A protein surface that mixes clustered carboxylates with exposed nonpolar side chains poses a double problem: a binder must make up for the water it strips from the charges while also fitting the hydrophobic groups beside them. The target here, an SCP2 domain-containing protein, presents such a site to a ranked series of antibody Fv variants. All structures and changes in binding are computational predictions, with nothing measured at the bench.

Target sequence: MATHQEIKESLMCFLDNYQKNERLKIMNRDWNRVISILVRDNQSQFTMVLEKGVLEIKEGAAQNPDLTVEADSEVLADLFYGDITPTEPYINGTLKILGSEEDILRLDFISLLIWGE

Starting Fv: VH: EVQLVQSGAEVKKPGSSVKVSCKASGGDFRRSAISWVRQAPGQGLEWMGVILRFYGLTNYAQKFQGRVTITADESTSTAYMELSSLRSEDTAVYYCARRQRPSGGIRTIYWGQGTLVTVSS VL: NFMLTQPHSVSESPGKTVTISCTRSSGDIGSYRVQWYQQRPGSAPTTVIYEDTNRPSGVPDRFSGSIDSSSNSASLTISGLKTEDEADYYCQSYRRYKYIAVFGGGTKLTVL

Backbone model:
Amino acid sequence: MATHQEIKESLMCFLDNYQKNERLKIMNRDWNRVISILVRDNQSQFTMVLEKGVLEIKEGAAQNPDLTVEADSEVLADLFYGDITPTEPYINGTLKILGSEEDILRLDFISLLIWGE
Amino acid sequence: EVQLVQSGAEVKKPGSSVKVSCKASGGDFRRSAISWVRQAPGQGLEWMGVILRFYGLTNYAQKFQGRVTITADESTSTAYMELSSLRSEDTAVYYCARRQRPSGGIRTIYWGQGTLVTVSS
Amino acid sequence: NFMLTQPHSVSESPGKTVTISCTRSSGDIGSYRVQWYQQRPGSAPTTVIYEDTNRPSGVPDRFSGSIDSSSNSASLTISGLKTEDEADYYCQSYRRYKYIAVFGGGTKLTVL
């Protein structure tokens, strides 16, 4: 089980990779979203805020998120470090994403632009 | 301290197999990604494949697909690389390399000392 | 599938600065983490830069890494060259997530 600090560090890694990608900033400049991240097995909570192409990480869950991402700590850490793809965990239910279909597809595309080729 | 200690040098005949071990100490072995990289005499580094220990997931370079098998034993913190149908061009030093998430203070890639495998008749 | 291209050799005098380039043939180098390895003759590689710019503990601060998006390249810069820096240097990056690693061809650094 990964700790709260370990998850926070993985989110900072994801943020750093997001910030290096100018295409993502341009693509997301009009996509303003609040994403709650719920760590199932250690009960940690974080918020990702996208506003005008800028990504910010905050402690605690959002009150009215546009999307909620939920998984066990080890899965989330590996996802944010780019060690695994989100596809298999999402299909088998170990990664749960609540939100509109359009927004979920957008999240998948963001992940692909950071880690995929 | 993180250390990777590999098995000793081997001399093999063409058509046989070799299995090289890589014992890890330090950090959390379950959270490791163990890669295997080889270097033929006078040549550069060539990636062979990786195992993500927590998931048991493997990925192999296309060149070695069908001939390489990478495994791990959690109880001994040891990774293995087995290369079958050996040819003379498989003569190389075989390295393991370890990548891990920052949990436990490991932030860089650590290398084993290398294992010389000589394929000759 | 992509390549990382390094010069075959570089040389420079003690006390000077050398830069070793690593150019990625396709895909944005800034989207993937670049590692640099030093290999002295007869020895295993050791990491001198990981994740573009970070130095492992024990690596002198005269070693630095950088990314240039305009040329799609990474660079290893070694200032204050010492004779002990004479080695082969390899860059390495990833193709898909951290599943597939790709190495550059290596650069022999000679300190004259």
């Amino acid at each position: 089980m990964a700790t709260h600090q370990e998850i926070k560090e993985s989110l900072m890694c994801f943020l750093d990779n997001y910030q290096k990608n100018e295409r993502l900033k341009i693509m997301n400049r009009d996509w303003n979203r609040v994403i709650s991240i719920l760590v199932r097995d250690n009960q940690s909570q974080f918020t990702m805020v996208l506003e005008k192409g800028v990504l910010e990480i905050k402690e605690g869950a959002a009150q009215n998120p546009d999307l909620t991402v939920e998984a066990d700590s080890e899965v989330l850490a590996d996802l944010f470090y780019g060690d695994i793809t989100p596809t298999e965990p999402y299909i088998n239910g170990t990664l749960k994403i609540l939100g509109s279909e359009e927004d979920i597809l957008r999240l998948d595309f963001i992940s692909l632009l950071i880690w995929g080729e | 301290e993180v250390q990777l200690v590999q098995s000793g040098a081997e001399v093999k005949k063409p058509g046989s197999s070799v299995k090289v071990s890589c014992k890890a100490s330090g950090g959390d072995f379950r959270r490791s990604a163990i890669s295997w990289v080889r270097q033929a005499p006078g040549q550069g580094l060539e990636w062979m494949g990786v195992i993500l220990r927590f998931y048991g997931l493997t990925n192999y370079a296309q060149k070695f697909q069908g001939r390489v098998t990478i495994t791990a034993d959690e109880s001994t913190s040891t990774a293995y690389m087995e290369l079958s149908s050996l040819r003379s061009e498989d003569t190389a030093v075989y390295y393991c390399a370890r990548r891990q998430r920052p949990s436990g203070g490991i932030r860089t890639i650590y290398w084993g000392q290398g294992t010389l495998v000589t394929v000759s008749s | 599938n992509f390549m990382l291209t390094q010069p075959h050799s570089v040389s420079e005098s003690p006390g000077k600065t050398v830069t070793i380039s690593c150019t990625r043939s396709s895909g944005d180098i800034g989207s993937y983490r670049v590692q640099w390895y030093q290999q002295r003759p007869g020895s295993a590689p050791t990491t001198v830069i990981y994740e573009d710019t970070n130095r492992p503990s024990g690596v002198p601060d005269r070693f630095s890494g950088s990314i240039d998006s305009s040329s799609n390249s990474a660079s290893l810069t070694i200032s204050g060259l010492k004779t002990e820096d004479e080695a082969d240097y390899y860059c390495q990056s990833y193709r898909r997530y951290k599943y597939i690693a790709v190495f550059g061809g290596g650069t022999k650094l000679t300190v004259l």

Numbering is sequential along each chain. Binder residues are marked VH or VL, and unmarked residues belong to the target. In the starting model, VH faces Glu74, Asp78, Tyr81 and Asp83, while VL reaches Asp16, the stretch from Tyr81 to Pro86 and the region around Trp115. Each mutant is built on and compared with the reference, the best design up to that point.

The mutant combining VH Arg53Val and VL Tyr99Lys far outperforms the starting design in silico and becomes the reference. Neither residue at VH position 53 makes a stable contact, while VL position 99 gives up packing on Ile84 and Thr85 and merely grazes Thr85. Elsewhere, VL Arg33 gains contacts with Asn17 and Trp115. The edited residues' own contacts do not explain the improvement.

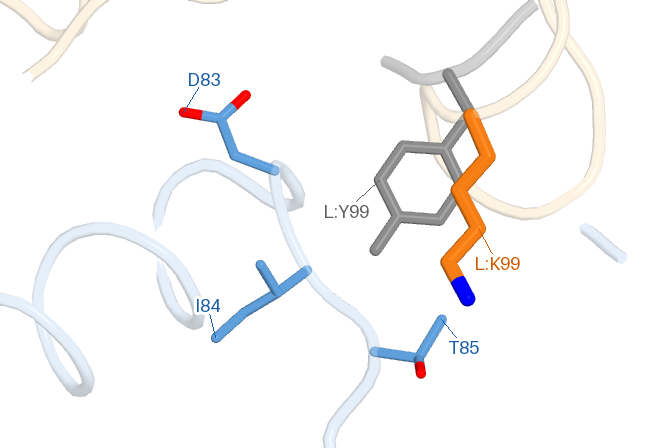
VL Tyr99Lys beside target Asp83, Ile84 and Thr85, with the old side chain gray, the new one orange and target residues blue. Throughout, dashed lines are the polar contacts of just the one model drawn; the text goes by what most predictions agree on, which may be fewer bonds.

With VH Arg99Lys and VL Arg33Ser, the Fv underperforms the reference by a wide margin. The VH arginine ordinarily forms a salt bridge with Asp83, and the VL arginine hydrogen-bonds to Asn17 and rests against Trp115. The mutant cannot be placed reliably on the target, so its contacts are unknown, and either edit may be responsible.

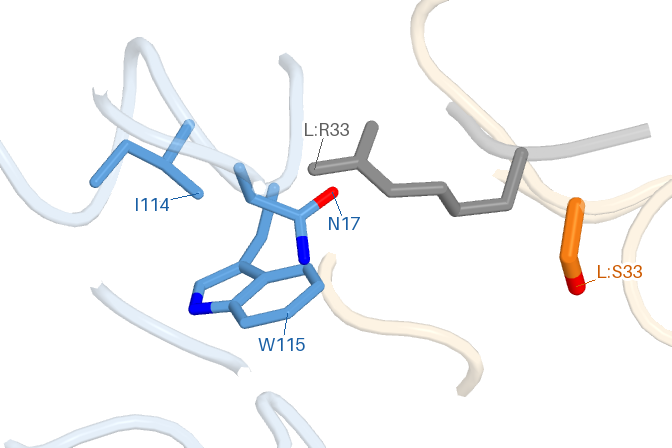
VL Arg33Ser with target Asn17, Ile114 and Trp115.

VL Tyr97Gly underperforms in silico. The tyrosine lies against Gly82, Thr85, Pro86, Leu112 and Trp115 and hydrogen-bonds to Ser111, whereas glycine only brushes Gly82 and Trp115. The Fv also shifts, suggesting that the ring helps to seat it.

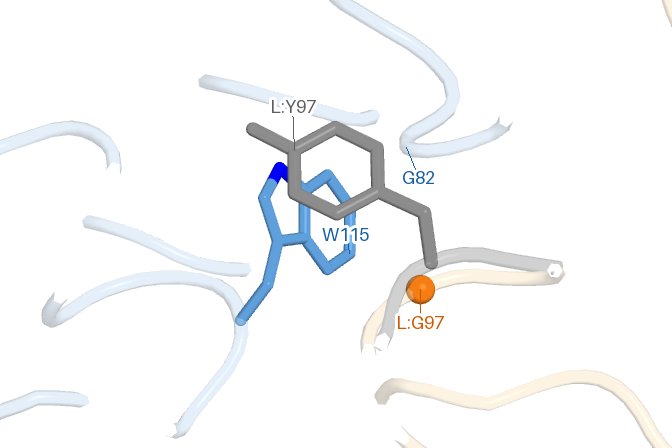
VL Tyr97Gly near target Gly82 and Trp115, with the old binder laid onto the new pose.

VH Pro102Leu outperforms the reference and is carried forward. Proline sits against Tyr81, yet leucine has no persistent partner, so contacts do not account for the gain. Removing proline's backbone constraint may let CDR-H3 settle more favorably.

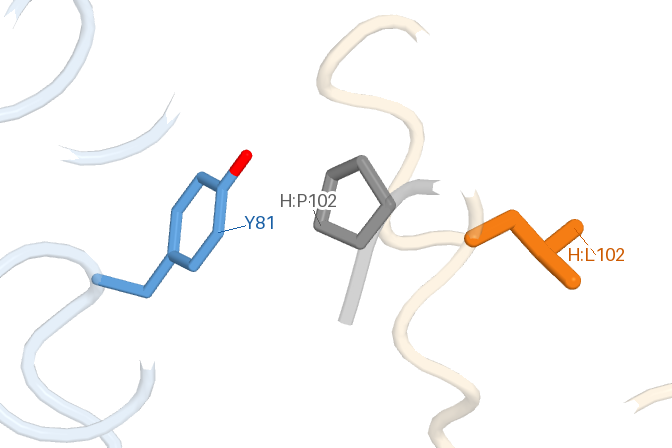
VH Pro102Leu beside target Tyr81.

Pairing VH Tyr55Phe with VL Arg33Phe gives a mutant that greatly underperforms. The first edit removes the hydroxyl from a tyrosine that hydrogen-bonds to Asp78, and the second replaces an arginine bonded to Asn17 and the Ile114 backbone. Lost polar contacts are a plausible cause, but the predicted placement is too uncertain to confirm this.

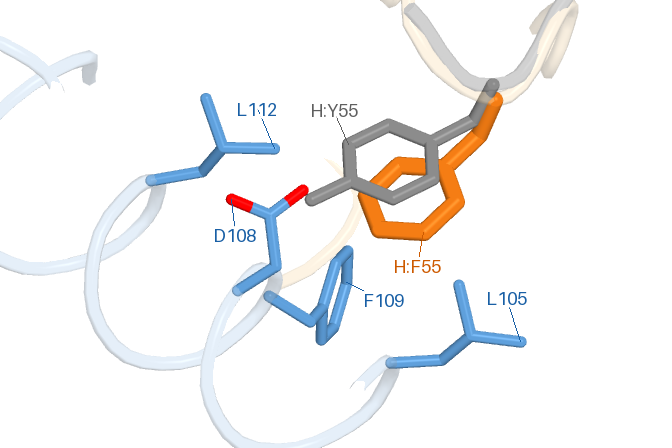
VH Tyr55Phe with target Leu105, Asp108, Phe109 and Leu112, the old binder laid onto the new pose.

The VH Leu52Tyr and VL Ser31Tyr mutant underperforms severely in silico. VH position 52 remains at the margin of Asp83, and VL Tyr31 gains packing and a hydrogen bond with Asn21, but VH Phe54 loses its contact with Glu74. Added bulk at these peripheral positions may disturb the fit elsewhere.

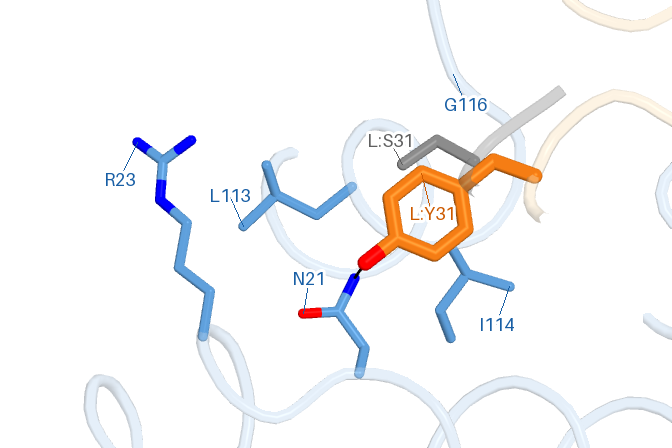
VL Ser31Tyr among target Asn21, Arg23, Leu113, Ile114 and Gly116.

In CDR-L3, VL Arg95Lys with VL Tyr97Phe heavily underperforms the reference. VL position 95 only skims the target before and after. VL Phe97 preserves the ring's packing but lacks the side-chain hydrogen bonds to Ser111 and the Leu112 backbone. The missing hydroxyl is the likelier cause, although this pair does not isolate it.

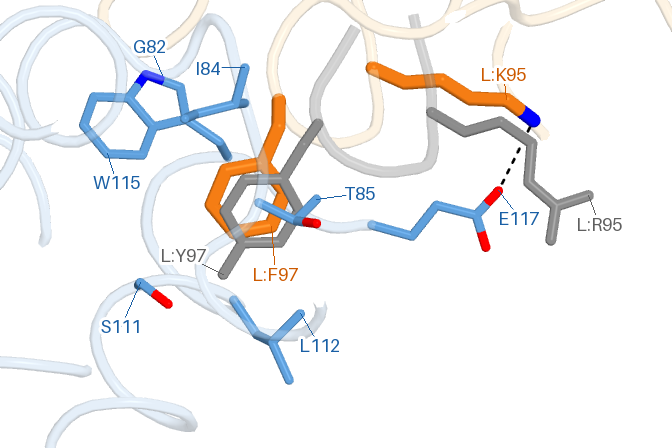
VL Tyr97Phe and VL Arg95Lys with target Gly82, Ile84, Thr85, Ser111, Leu112, Trp115 and Glu117.

Together, VH Phe54Arg and VL Lys98Asn outperform the reference, and both are retained. VH Arg54 keeps the packing against Glu74 and adds a salt bridge to it. VL Asn98 exchanges lysine's salt bridge with Asp83 for a hydrogen bond, and it bonds to the backbone of Gly82 as well as Tyr81. A cation probably suits the acidic helix and a short amide the exposed backbone, although their contributions cannot be separated.

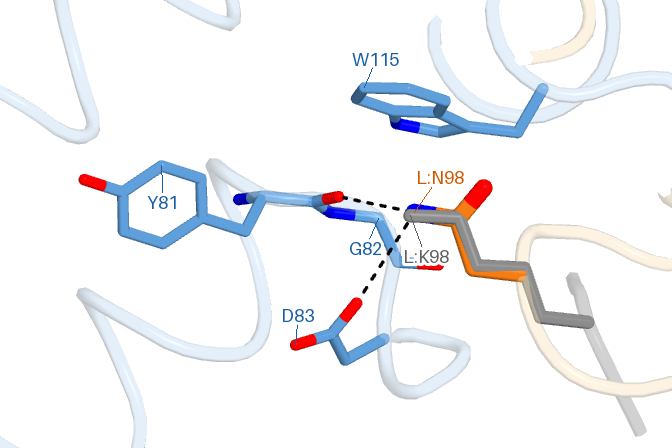
VL Lys98Asn beside target Tyr81, Gly82, Asp83 and Trp115.

VL Arg96Phe outperforms in silico and joins the reference. The arginine makes only glancing contact with Trp115, Gly116 and Glu117, whereas phenylalanine settles against Thr85. A ring that meets the partly nonpolar threonine may be worth more here than a charge without a firm partner.

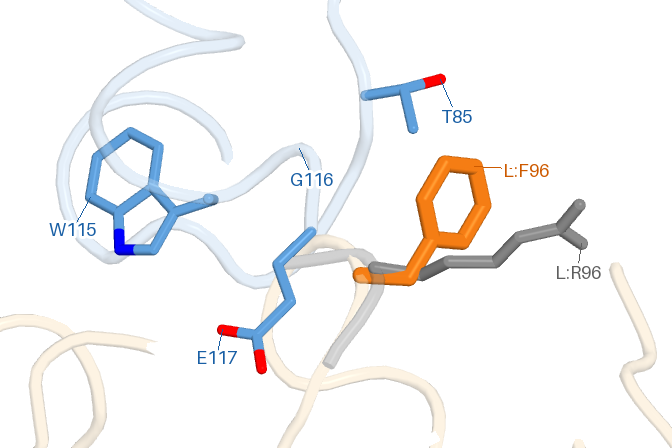
VL Arg96Phe with target Thr85, Trp115, Gly116 and Glu117.

A mutant carrying VH Leu57Ser and VH Arg101His underperforms sharply. Serine gives up most of leucine's contact with Glu88. Histidine touches Asp78 but reproduces neither the arginine's salt bridges to Glu74 and Asp78 nor its packing against Tyr81. Being shorter and mostly neutral, it is probably a poor match for the paired acids, though both edits may contribute.

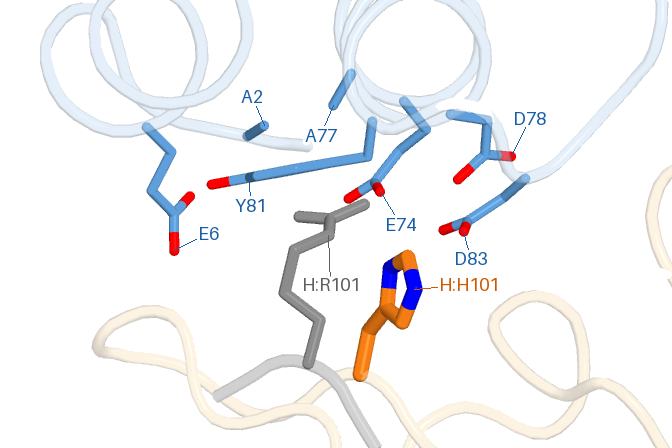
VH Arg101His among target Glu6, Glu74, Ala77, Asp78, Tyr81 and Asp83.

Combining VL Ser31Phe with VL Phe96His yields an Fv that underperforms the reference. VL Phe31 reaches Lys20 and Asn21, but VL His96 abandons Thr85, and the salt bridge between VL Arg33 and Asp16 disappears. The new packing at the rim apparently fails to repay these losses.

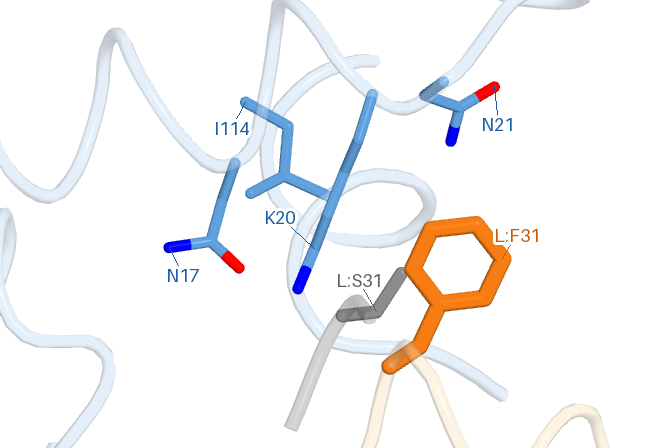
VL Ser31Phe near target Asn17, Lys20, Asn21 and Ile114.

On its own, VH Arg101Gly underperforms in silico by a large margin. The salt bridges to Glu74 and Asp78 vanish along with the packing against Tyr81, and glycine makes no lasting contact in their place. This single edit supports the inference that the arginine anchors CDR-H3 to the acidic helix.

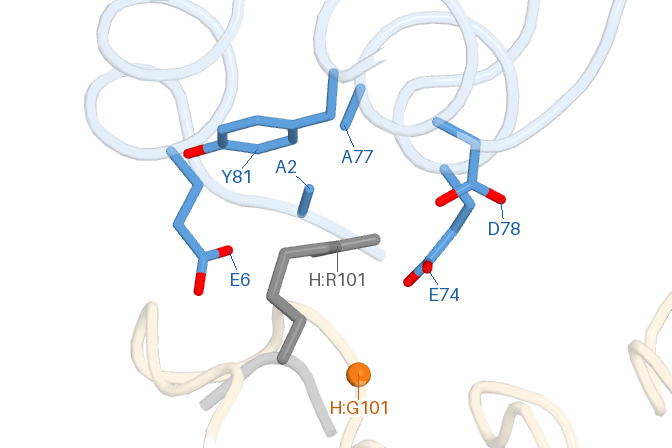
VH Arg101Gly with target Ala2, Glu6, Glu74, Ala77, Asp78 and Tyr81.

VL Phe96Leu roughly matches the reference, which keeps its phenylalanine. Leucine leaves Thr85 and lies loosely near Trp115, Gly116 and Glu117. The Thr85 contact therefore seems dispensable, and the earlier gain may owe more to replacing arginine with a nonpolar residue.

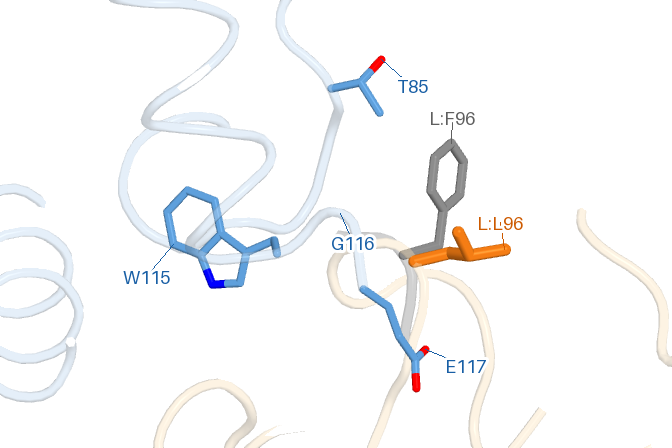
VL Phe96Leu beside target Thr85, Trp115, Gly116 and Glu117.

When VH Ser103Glu accompanies VL Tyr97Gly, the mutant underperforms. VH position 103 stays at the fringe of Glu6, now with a like charge, while glycine forfeits the tyrosine's packing and hydrogen bonds. Since VL Tyr97Gly also underperforms alone, it could suffice to explain this result.

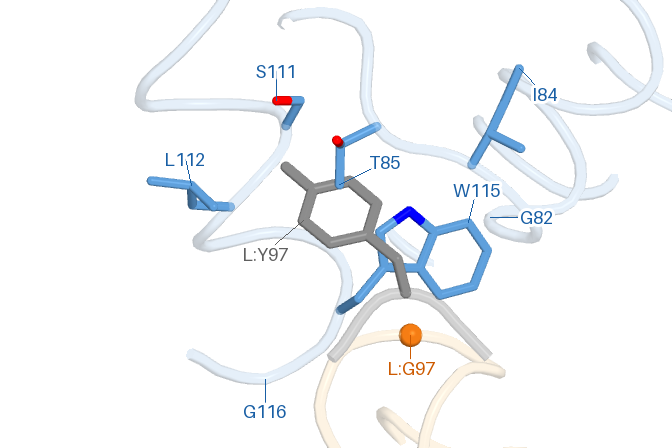
VL Tyr97Gly among target Ile84, Thr85, Ser111, Leu112 and Trp115.

The VH Arg107Lys mutant underperforms in silico. Lysine maintains the salt bridge to Asp83 but no longer rests against Tyr81. Charge alone appears insufficient, perhaps because arginine's flat guanidinium group fits better beside an aromatic ring.

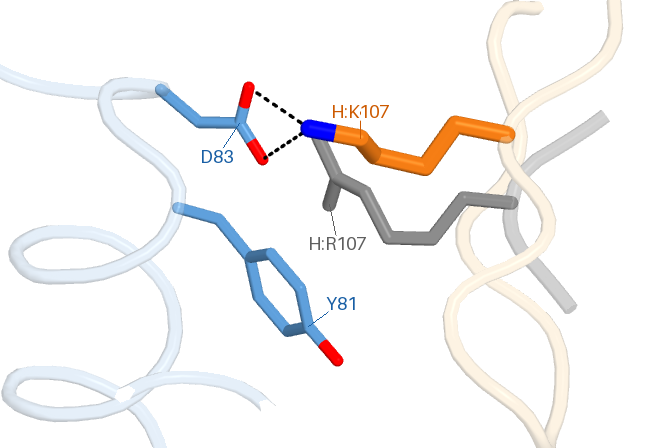
VH Arg107Lys with target Tyr81 and Asp83.

With VL Tyr97Leu, the Fv underperforms the reference. Leucine still meets Thr85 and Trp115, but it loses the packing against Ile84, Pro86, Ser111 and Leu112, together with the tyrosine's hydrogen bonds. Hydrophobicity seems to satisfy only part of this site.

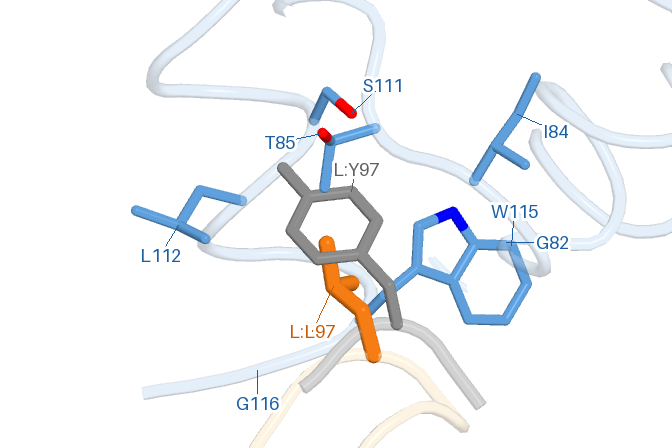
VL Tyr97Leu near target Ile84, Thr85, Ser111, Leu112 and Trp115.

The best design of the series carries VH Arg53Val, Phe54Arg and Pro102Leu, along with VL Arg96Phe, Lys98Asn and Tyr99Lys. It far outperforms the starting Fv in silico, and its interface is predicted with confidence.

Final Fv: VH: EVQLVQSGAEVKKPGSSVKVSCKASGGDFRRSAISWVRQAPGQGLEWMGVILVRYGLTNYAQKFQGRVTITADESTSTAYMELSSLRSEDTAVYYCARRQRLSGGIRTIYWGQGTLVTVSS VL: NFMLTQPHSVSESPGKTVTISCTRSSGDIGSYRVQWYQQRPGSAPTTVIYEDTNRPSGVPDRFSGSIDSSSNSASLTISGLKTEDEADYYCQSYRFYNKIAVFGGGTKLTVL

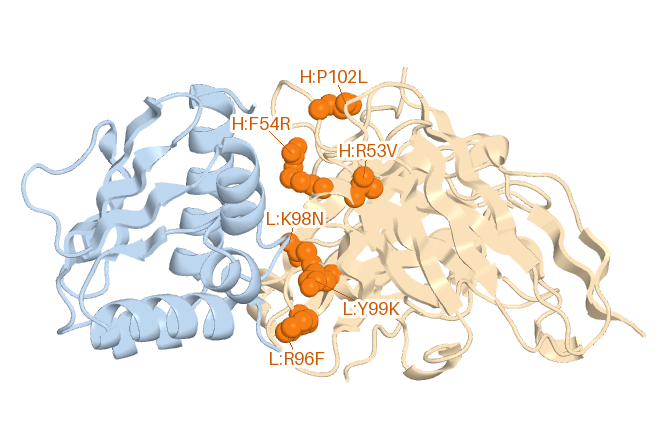
The final complex, with the target pale blue, the binder pale orange and the side chains that differ from the start shown as orange spheres.

The predictions favor a binder that meets this target's acidic patch with arginines. The clearest cases are VH Arg101, spanning Glu74 and Asp78, and VH Arg107 at Asp83, both of which also lie against Tyr81. Next to that patch they favor tyrosine at VL position 97, with its ring among Ile84, Pro86, Leu112 and Trp115 and its hydroxyl at Ser111. Paired edits lend less direct support to VH Arg54, Tyr55 and Arg99, and to VL Arg33 and Asn98, all of which make polar contacts. VL position 96 accepts either phenylalanine or leucine, and VH position 102 does better with leucine than proline. The models argue against shortening or neutralizing the anchoring arginines, against stripping VL Tyr97 of its ring or, less certainly, its hydroxyl, and tentatively against aromatic bulk at VL position 31 or VH position 52.